The target is coenzyme PQQ synthesis protein D (PqqD): MSKSNDVLDIVFKITDGLEYEVAENSVVTILEKQDHKIQKFFRKLKARIPKYKKIELDEYSSFVFLQIDGQRTVREIGKNLEAKYGEESHPLYERLLVFLNHIEVNCHYIERLDI

The starting design is a 75-residue minibinder: DEPLKTKDFLDFERHSARFLNRIVRIIRRLRRQGYSEEEIKEIVKRRLRRYFPGFGVSEELIDVLADRLYEEAMQ

The predicted pose of the binder on its target:
């Protein structure tokens, strides 16, 4: 067994309270609150402004997102990506790590489990 | 290529794939031009910091990505 500080052994979970919809074709749509000042202003004028902005994920992003369960490692997600997409998933773990970092750090959709 | 925009997921897969594959090709070109592994990885790290939505991209992740992309280019 190798020593376990490998980034591929990281496990993520979906951020508590994150709202999203899953379509029948497995496409994920994130529901982000629209609480900016201008949006609240228009709602007070009884304009029909939705409380949520819908952010649709592409097929790759949806597939990865739906595998995040607090138990699967990055390595395991990558194996499933390769099984689904084959050579089209290359460079496999680099793309996966970039995506996971993005939705963790920039979007706050997932959280790393550090224990 | 321009940095990926945050929360533009409709093309995220295509943009990141194109960028990372371009990095692999750049590594191969720099190797043919005689650059050392160390020089190439520093160039790659600089590009990685610039092109991904980079808030909070750790130096550890950057190092891992540069190492792995270099190894991919060797194949």
């Amino acid at each position: 067994m190798s020593k376990s500080n490998d980034v591929l052994d990281i496990v993520f979970k979906i951020t508590d309270g994150l709202e999203y919809e899953v379509a029948e074709n497995s496409v994920v749509t994130i529901l982000e609150k629209q609480d900016h000042k201008i949006q609240k202003f228009f709602r007070k004028l009884k304009a029909r402004i939705p409380k949520y902005k819908k952010i649709e994920l592409d097929e790759y992003s949806s597939f990865v997102f739906l595998q995040i369960d607090g138990q699967r490692t990055v390595r395991e997600i990558g194996k499933n990506l390769e099984a689904k997409y084959g050579e089209e998933s290359h460079p496999l773990y680099e793309r996966l790590l970039v995506f996971l970092n993005h939705i963790e750090v920039n979007c706050h959709y997932i959280e790393r489990l550090d224990i | 290529d321009e940095p990926l925009k945050t929360k533009d997921f409709l093309d995220f897969e295509r943009h990141s794939a194109r960028f990372l594959n371009r990095i692999v090709r750049i590594i191969r070109r720099l190797r043919r031009q005689g650059y050392s592994e160390e020089e190439i990885k520093e160039i790659v790290k600089r590009r990685l910091r610039r092109y991904f939505p980079g808030f909070g991209v750790s130096e550890e992740l950057i190092d891992v990505l540069a190492d792995r992309l270099y190894e991919e280019a060797m194949q």

The site centres on a target helix that presents charged Glu94 and Arg95, followed by Val98, Asn101 and His102. Beside it lies a stretch of target strand and loop running from Ile55 to Asp58. The binder covers this surface mainly with helices 1 and 3. All structures and binding changes described here are computational predictions, not experimental observations. Each mutant is made from the current lead, initially the starting design, and compared with it.

The first mutant carries Arg68Val, and the predicted effect on affinity is strongly detrimental. In binder helix 3, Arg68 lies against target Tyr93 and Glu94 and forms a salt bridge with the latter. With valine there, no reliable binding arrangement emerges. Valine removes both charge and reach, and this comparison cannot tell which loss matters.

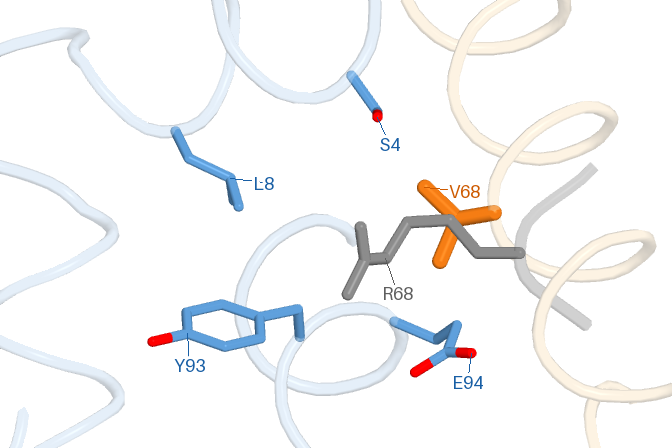
Arg68Val is shown near target Ser4, Leu8, Tyr93 and Glu94, with the old side chain gray, the new one orange and target residues blue. Here and below, any dashes link polar atoms that lie close in one sampled model; a bond that most other predictions lack is treated as absent in the text.

The double mutant Lys7Ile/Leu61Glu is expected to bind far less tightly than the current lead. Binder Lys7, in a loop, has no lasting partner, whereas Leu61 in helix 3 rests on target Asn101. The mutant cannot be placed with confidence. Putting a charge at a packing position is a plausible cause, but neither substitution is tested alone.

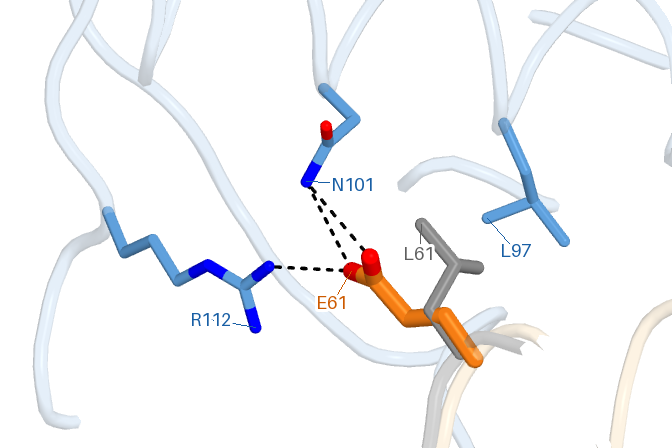
Leu61Glu is shown with target Leu97, Asn101 and Arg112.

In predicted binding, Glu13Ser leaves the binder on par with the current lead. Glu13, in binder helix 1, touches target Tyr60 and pairs with the charge of Arg95. Serine instead forms a hydrogen bond to Arg95, which may be adequate compensation. The substitution is not kept.

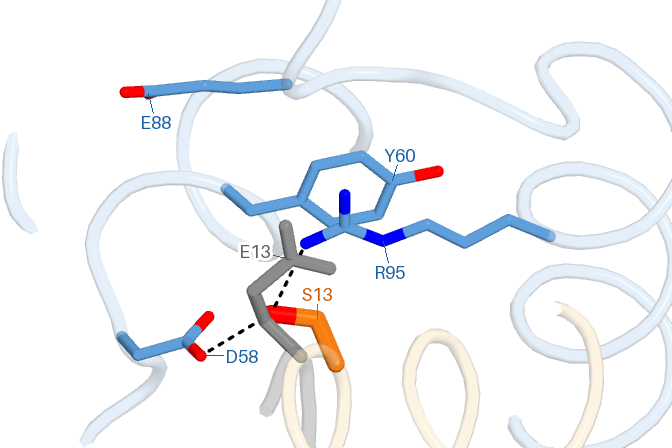
Glu13Ser is shown with target Asp58, Tyr60 and Arg95.

For Leu65Glu, computed affinity is much lower than that of the current lead. Leu65, in binder helix 3, sits against target Glu94 and Val98, and the mutant has no dependable placement. A carboxylate probably suits neither neighbour, since one is negative and the other nonpolar.

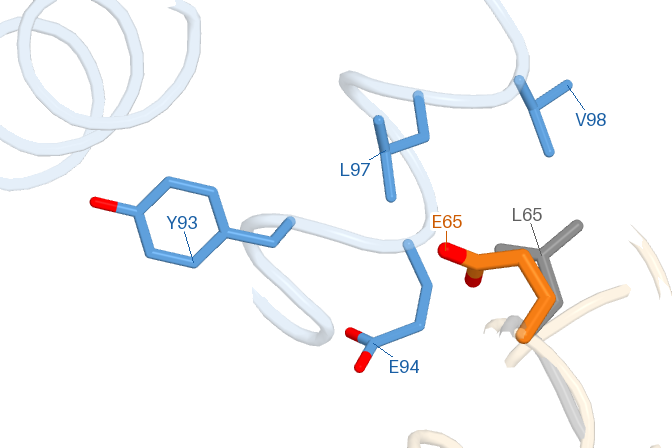
Leu65Glu is overlaid on the earlier design's pose, beside target Glu94, Leu97 and Val98.

Phe52Tyr renders the modelled binder stickier toward the target. This binder loop residue meets target Val98 both before and after the change. Tyrosine preserves the aromatic ring and adds a hydroxyl, but no new contact explains the gain. This mutant becomes the current lead.

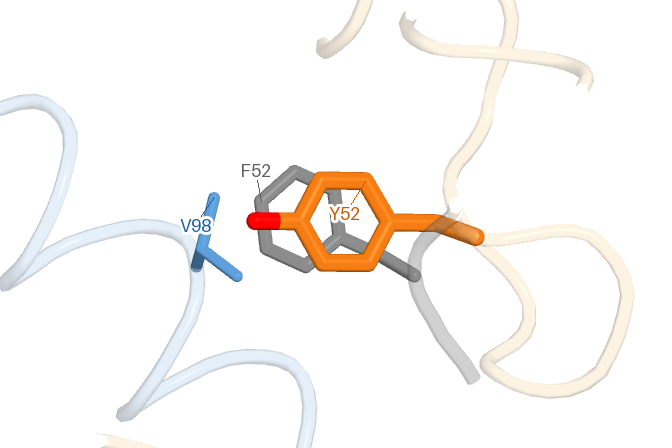
Phe52Tyr is shown with target Val98.

The expected effect of Leu61Val on affinity is detrimental. Leucine packs against target Asn101, which the shorter valine only grazes. Elsewhere, binder Lys7 gains a salt bridge to target Glu32, while binder Asn21 loses its hydrogen bond to the backbone of target His90. Position 61 appears to need reach as well as nonpolar character.

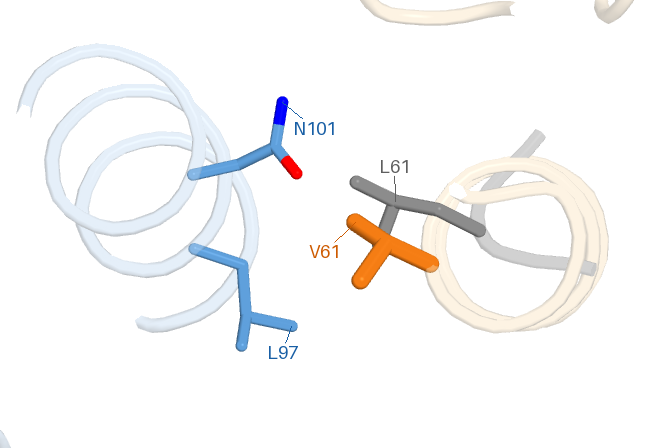
Leu61Val is shown with target Leu97 and Asn101.

Taken alone, Phe12Ala is predicted to loosen binding relative to the current lead. From binder helix 1, the ring of Phe12 covers target Val98, Phe99 and His102, whereas alanine holds no persistent contact. Binder Phe9 also leaves target Ile55. A methyl group is probably too small to cover this largely nonpolar patch.

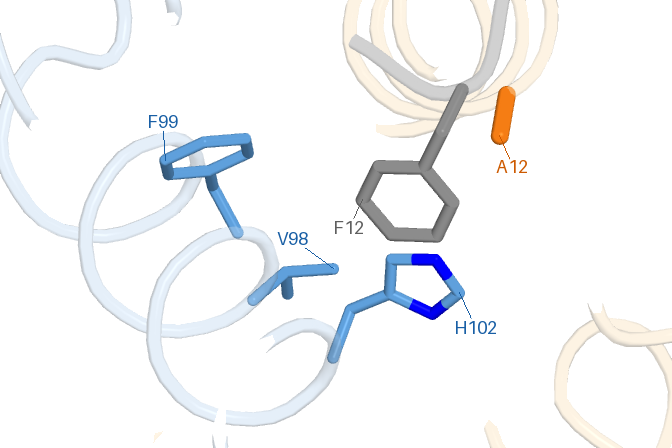
Phe12Ala is shown with target Val98, Phe99 and His102.

In modelled binding, Glu13Lys makes the binder far inferior to the current lead. Lysine still touches target Tyr60, but hydrogen bonds involving the backbone, to target Asp58 and Arg95, replace the salt bridge. Binder Phe9 loses target Ile55 and Cys107. Since neutral serine is tolerated, the likely problem is a positive charge near Arg95, more than the missing salt bridge.

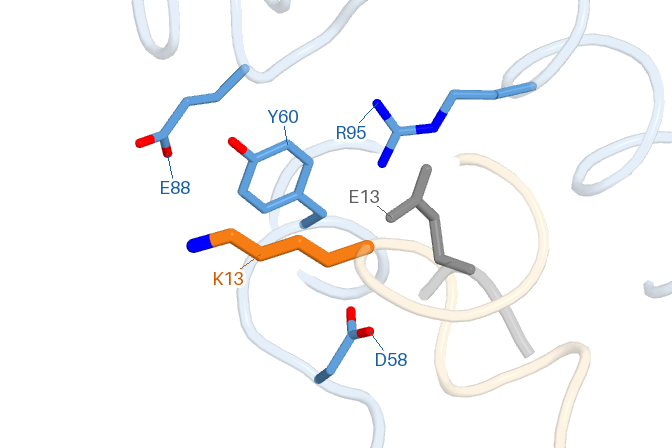
Glu13Lys is shown with target Asp58, Tyr60 and Arg95, the old binder overlaid on the new pose.

With Leu20Arg and Phe55Ala together, predicted affinity falls far below that of the current lead. Binder Leu20, in helix 1, contacts target Pro91, Glu94 and Arg95, while binder Phe55, in a loop, meets target Asn106 through packing and a backbone hydrogen bond. The mutant yields no convincing complex. The added charge, the lost ring or both could be responsible.

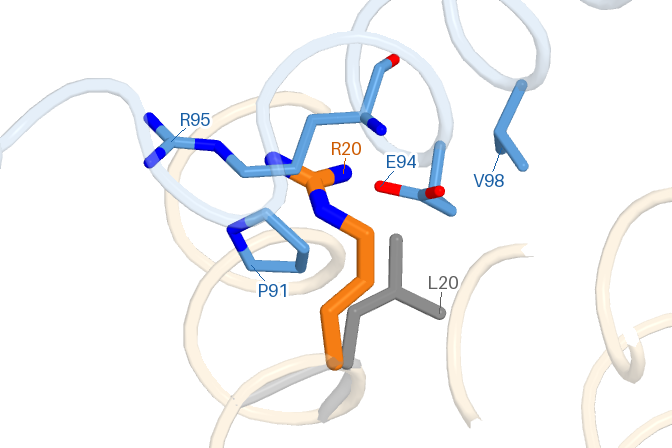
Leu20Arg is overlaid on the earlier design's pose, beside target Pro91, Glu94 and Arg95.

Ala17Gly is expected to make the binder less sticky toward the target. Alanine in binder helix 1 rests against target Arg95, and glycine scarcely reaches it. Glycine also tends to destabilize helices, so the methyl group may serve both packing and folding.

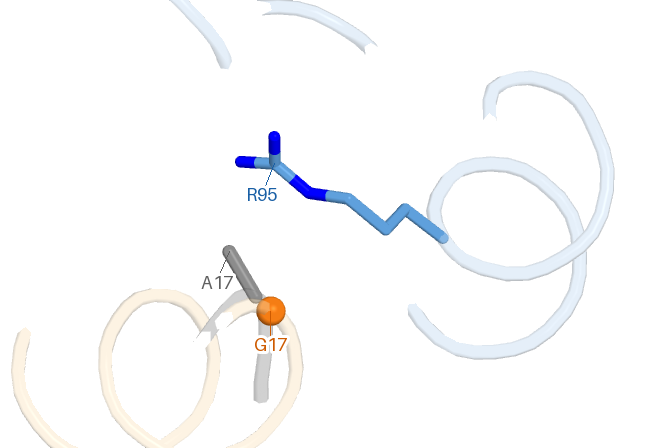
Ala17Gly is shown with target Arg95.

The combined effect of Leu10Ala and Arg68Leu on computed affinity is beneficial. In binder helix 1, position 10 gives up target Glu56 and just brushes Asp58. Binder Leu68 loses the salt bridge and target Tyr93, but lies against target Ser4 and Glu94, and binder Leu69 gains a backbone hydrogen bond to Glu94. Position 68 thus seems not to require a charge, and valine may simply be too short. Neither substitution can be credited separately, and both pass into the current lead.

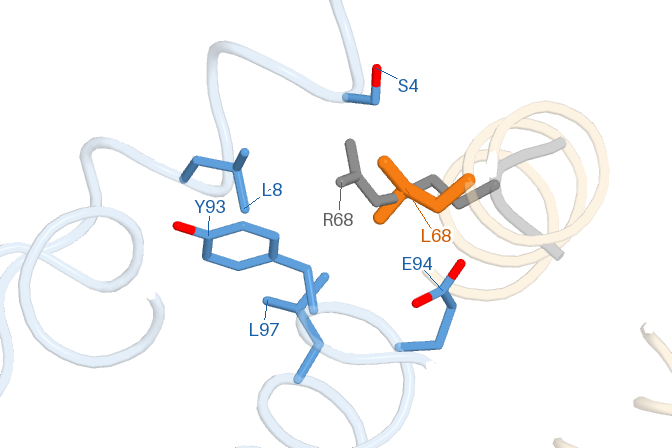
Arg68Leu is shown with target Ser4, Tyr93 and Glu94.

Leu69Tyr makes the binder much inferior to the current lead in predicted binding. Leu69, in binder helix 3, touches target Pro91 and Glu94. Tyrosine retains only the packing with Glu94, without the backbone hydrogen bond. Binder Asn21 and Val24 also lose target His90 and Pro91, respectively, suggesting that the larger ring disturbs the fit against this loop.

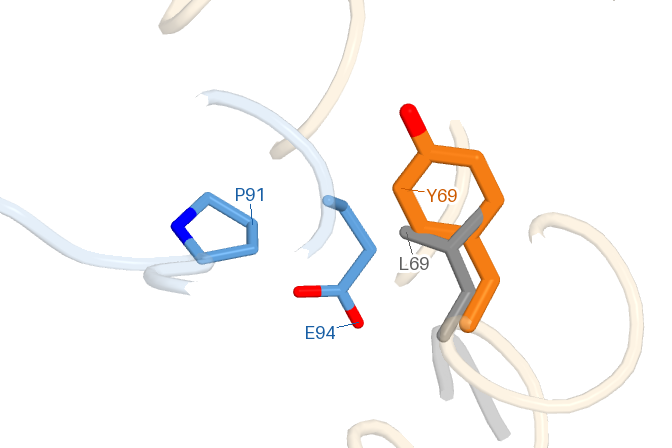
Leu69Tyr is shown with target Pro91 and Glu94.

The Phe9Pro mutant is predicted to bind more tightly than the current lead. Binder Phe9 spans target Ile55, Leu57, Phe99, His102, Ile103, Cys107 and Tyr109, of which proline keeps only Ile55 and Leu57. Meanwhile, binder Lys7 reaches target His102 and binder Glu13 reaches target Phe99. Proline often suits the beginning of a helix and may help helix 1 settle, although the contacts alone do not explain the gain. The current lead takes on this substitution.

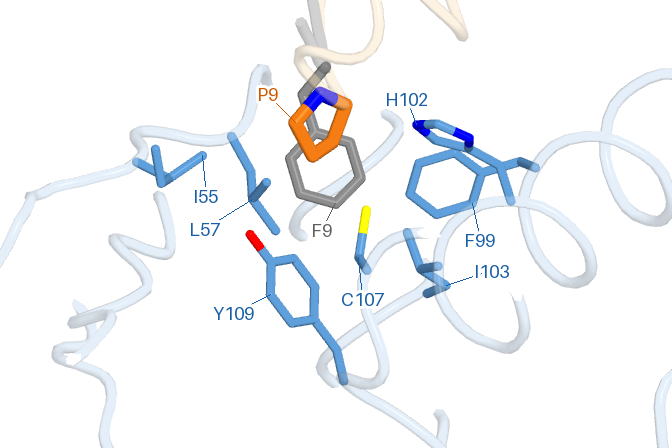
Phe9Pro is shown with target Ile55, Leu57, Phe99 and His102.

Phe12Tyr leaves the modelled binder about as sticky as before. Tyrosine keeps target Val98 and His102 but loses Phe99. Together with the alanine result, this suggests that the bulk of the ring matters most. The current lead retains phenylalanine.

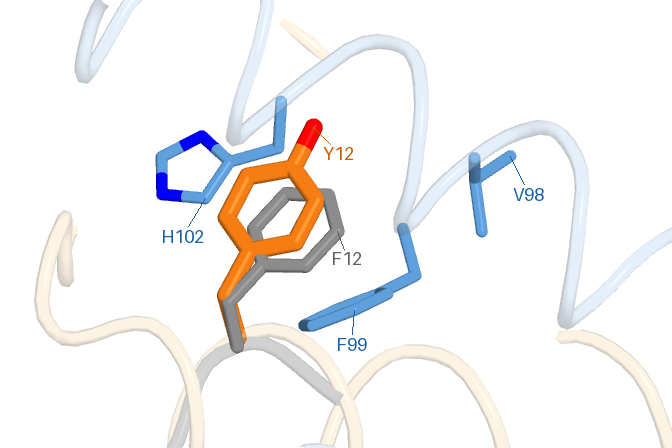
Phe12Tyr is shown with target Val98, Phe99 and His102.

Leu65Trp and Leu69Phe together have a detrimental effect on predicted affinity. Both binder positions retain their contacts, and tryptophan adds a hydrogen bond to the backbone of target Glu94. The contacts therefore do not account for the decline, though either ring might crowd the interface.

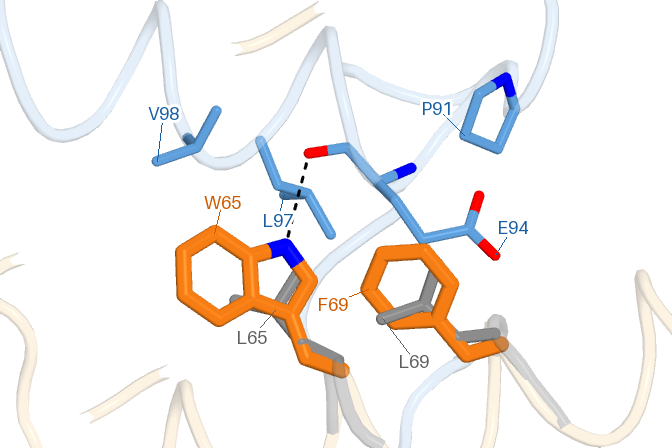
Leu65Trp and Leu69Phe are shown with target Pro91, Glu94 and Val98.

The Leu20Tyr/Leu68Tyr mutant is expected to bind less tightly than the current lead. Binder Tyr20 adds target Val98, and binder Tyr68 adds target Leu8, Tyr93 and Leu97. However, binder Asn21, Val24 and Leu65 lose target His90, Pro91 and Val98, respectively. One or both rings may gain contacts at their neighbours' expense.

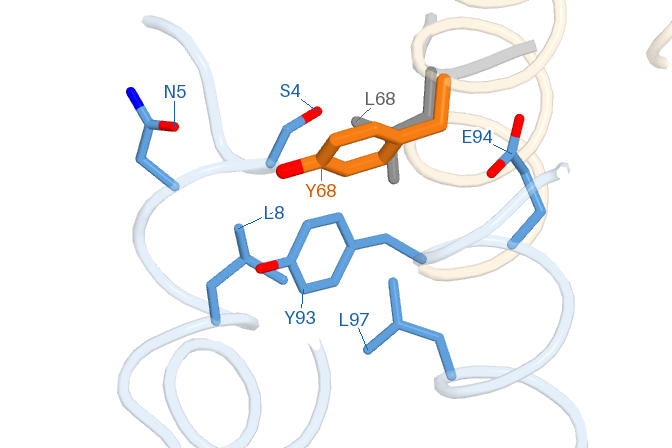
Leu68Tyr is shown with target Ser4, Leu8, Tyr93, Glu94 and Leu97.

In computed binding, Leu68Ile is on par with the current lead. Isoleucine keeps target Glu94 and exchanges Ser4 for Tyr93. Either of these equally sized aliphatic side chains appears to fit, and leucine stays.

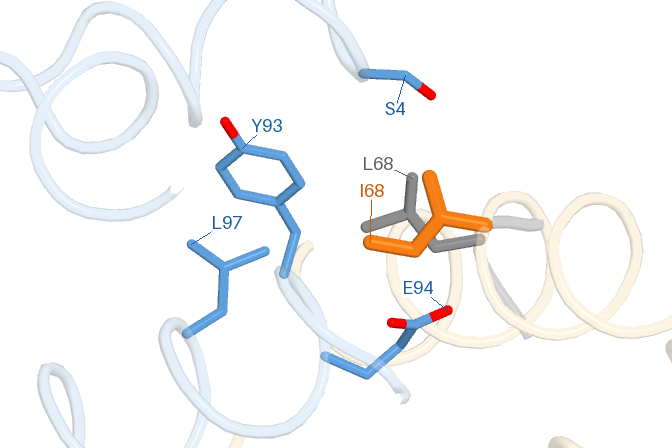
Leu68Ile is shown with target Ser4, Tyr93 and Glu94.

For Phe12Tyr with Tyr70Leu, predicted affinity is similar to that of the current lead. Binder Tyr12 here touches only target His102, while binder Leu65 gains target Leu97. Position 70, in binder helix 3, has no regular target partner with either side chain, which may explain its tolerance. Neither substitution is kept.

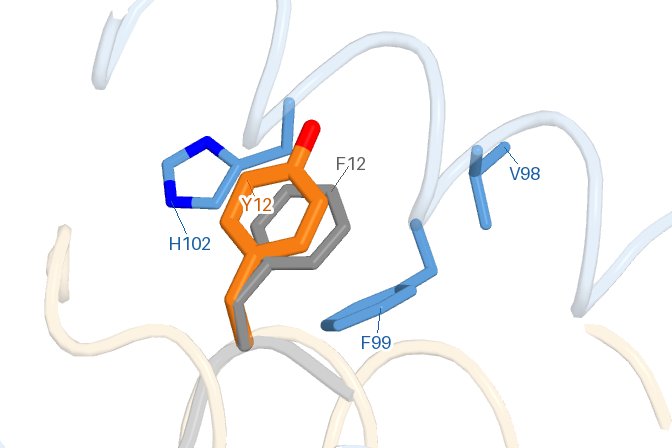
Phe12Tyr is shown beside target Val98, Phe99 and His102.

The best design overall carries Phe9Pro, Leu10Ala, Phe52Tyr and Arg68Leu. Its interface is modelled with confidence, and it is predicted to bind far better than the starting design.

Its sequence is: DEPLKTKDPADFERHSARFLNRIVRIIRRLRRQGYSEEEIKEIVKRRLRRYYPGFGVSEELIDVLADLLYEEAMQ

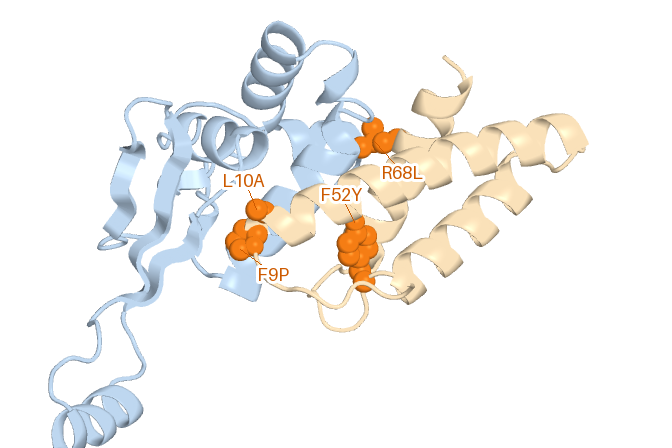
The final complex is shown with the target pale blue, the binder pale orange and side chains that differ from the start as orange spheres.

Against this target, the predictions favor closely fitted, mostly nonpolar side chains along the surface from Pro91 to His102. In binder helix 1, they favor proline at 9 beside target Ile55 and Leu57, an aromatic ring at 12 over target Val98 and His102, and glutamate or serine at 13 and alanine at 17 facing target Arg95. Tyrosine is preferred to phenylalanine at binder position 52. Alanine at 10, leucine at 20 and phenylalanine at 55 are supported only by double mutants.

In binder helix 3, the predictions favor leucine at 61, 65 and 69, and leucine or isoleucine at 68, against target Pro91, Glu94, Val98 and Asn101. They disfavor shrinking binder positions 12, 17 or 61, placing valine at 68, and introducing a positive charge at 13 or a negative one at 65. Every mutant that puts aromatic rings in place of the binder leucines around target Glu94 also fares worse, even when it makes new contacts.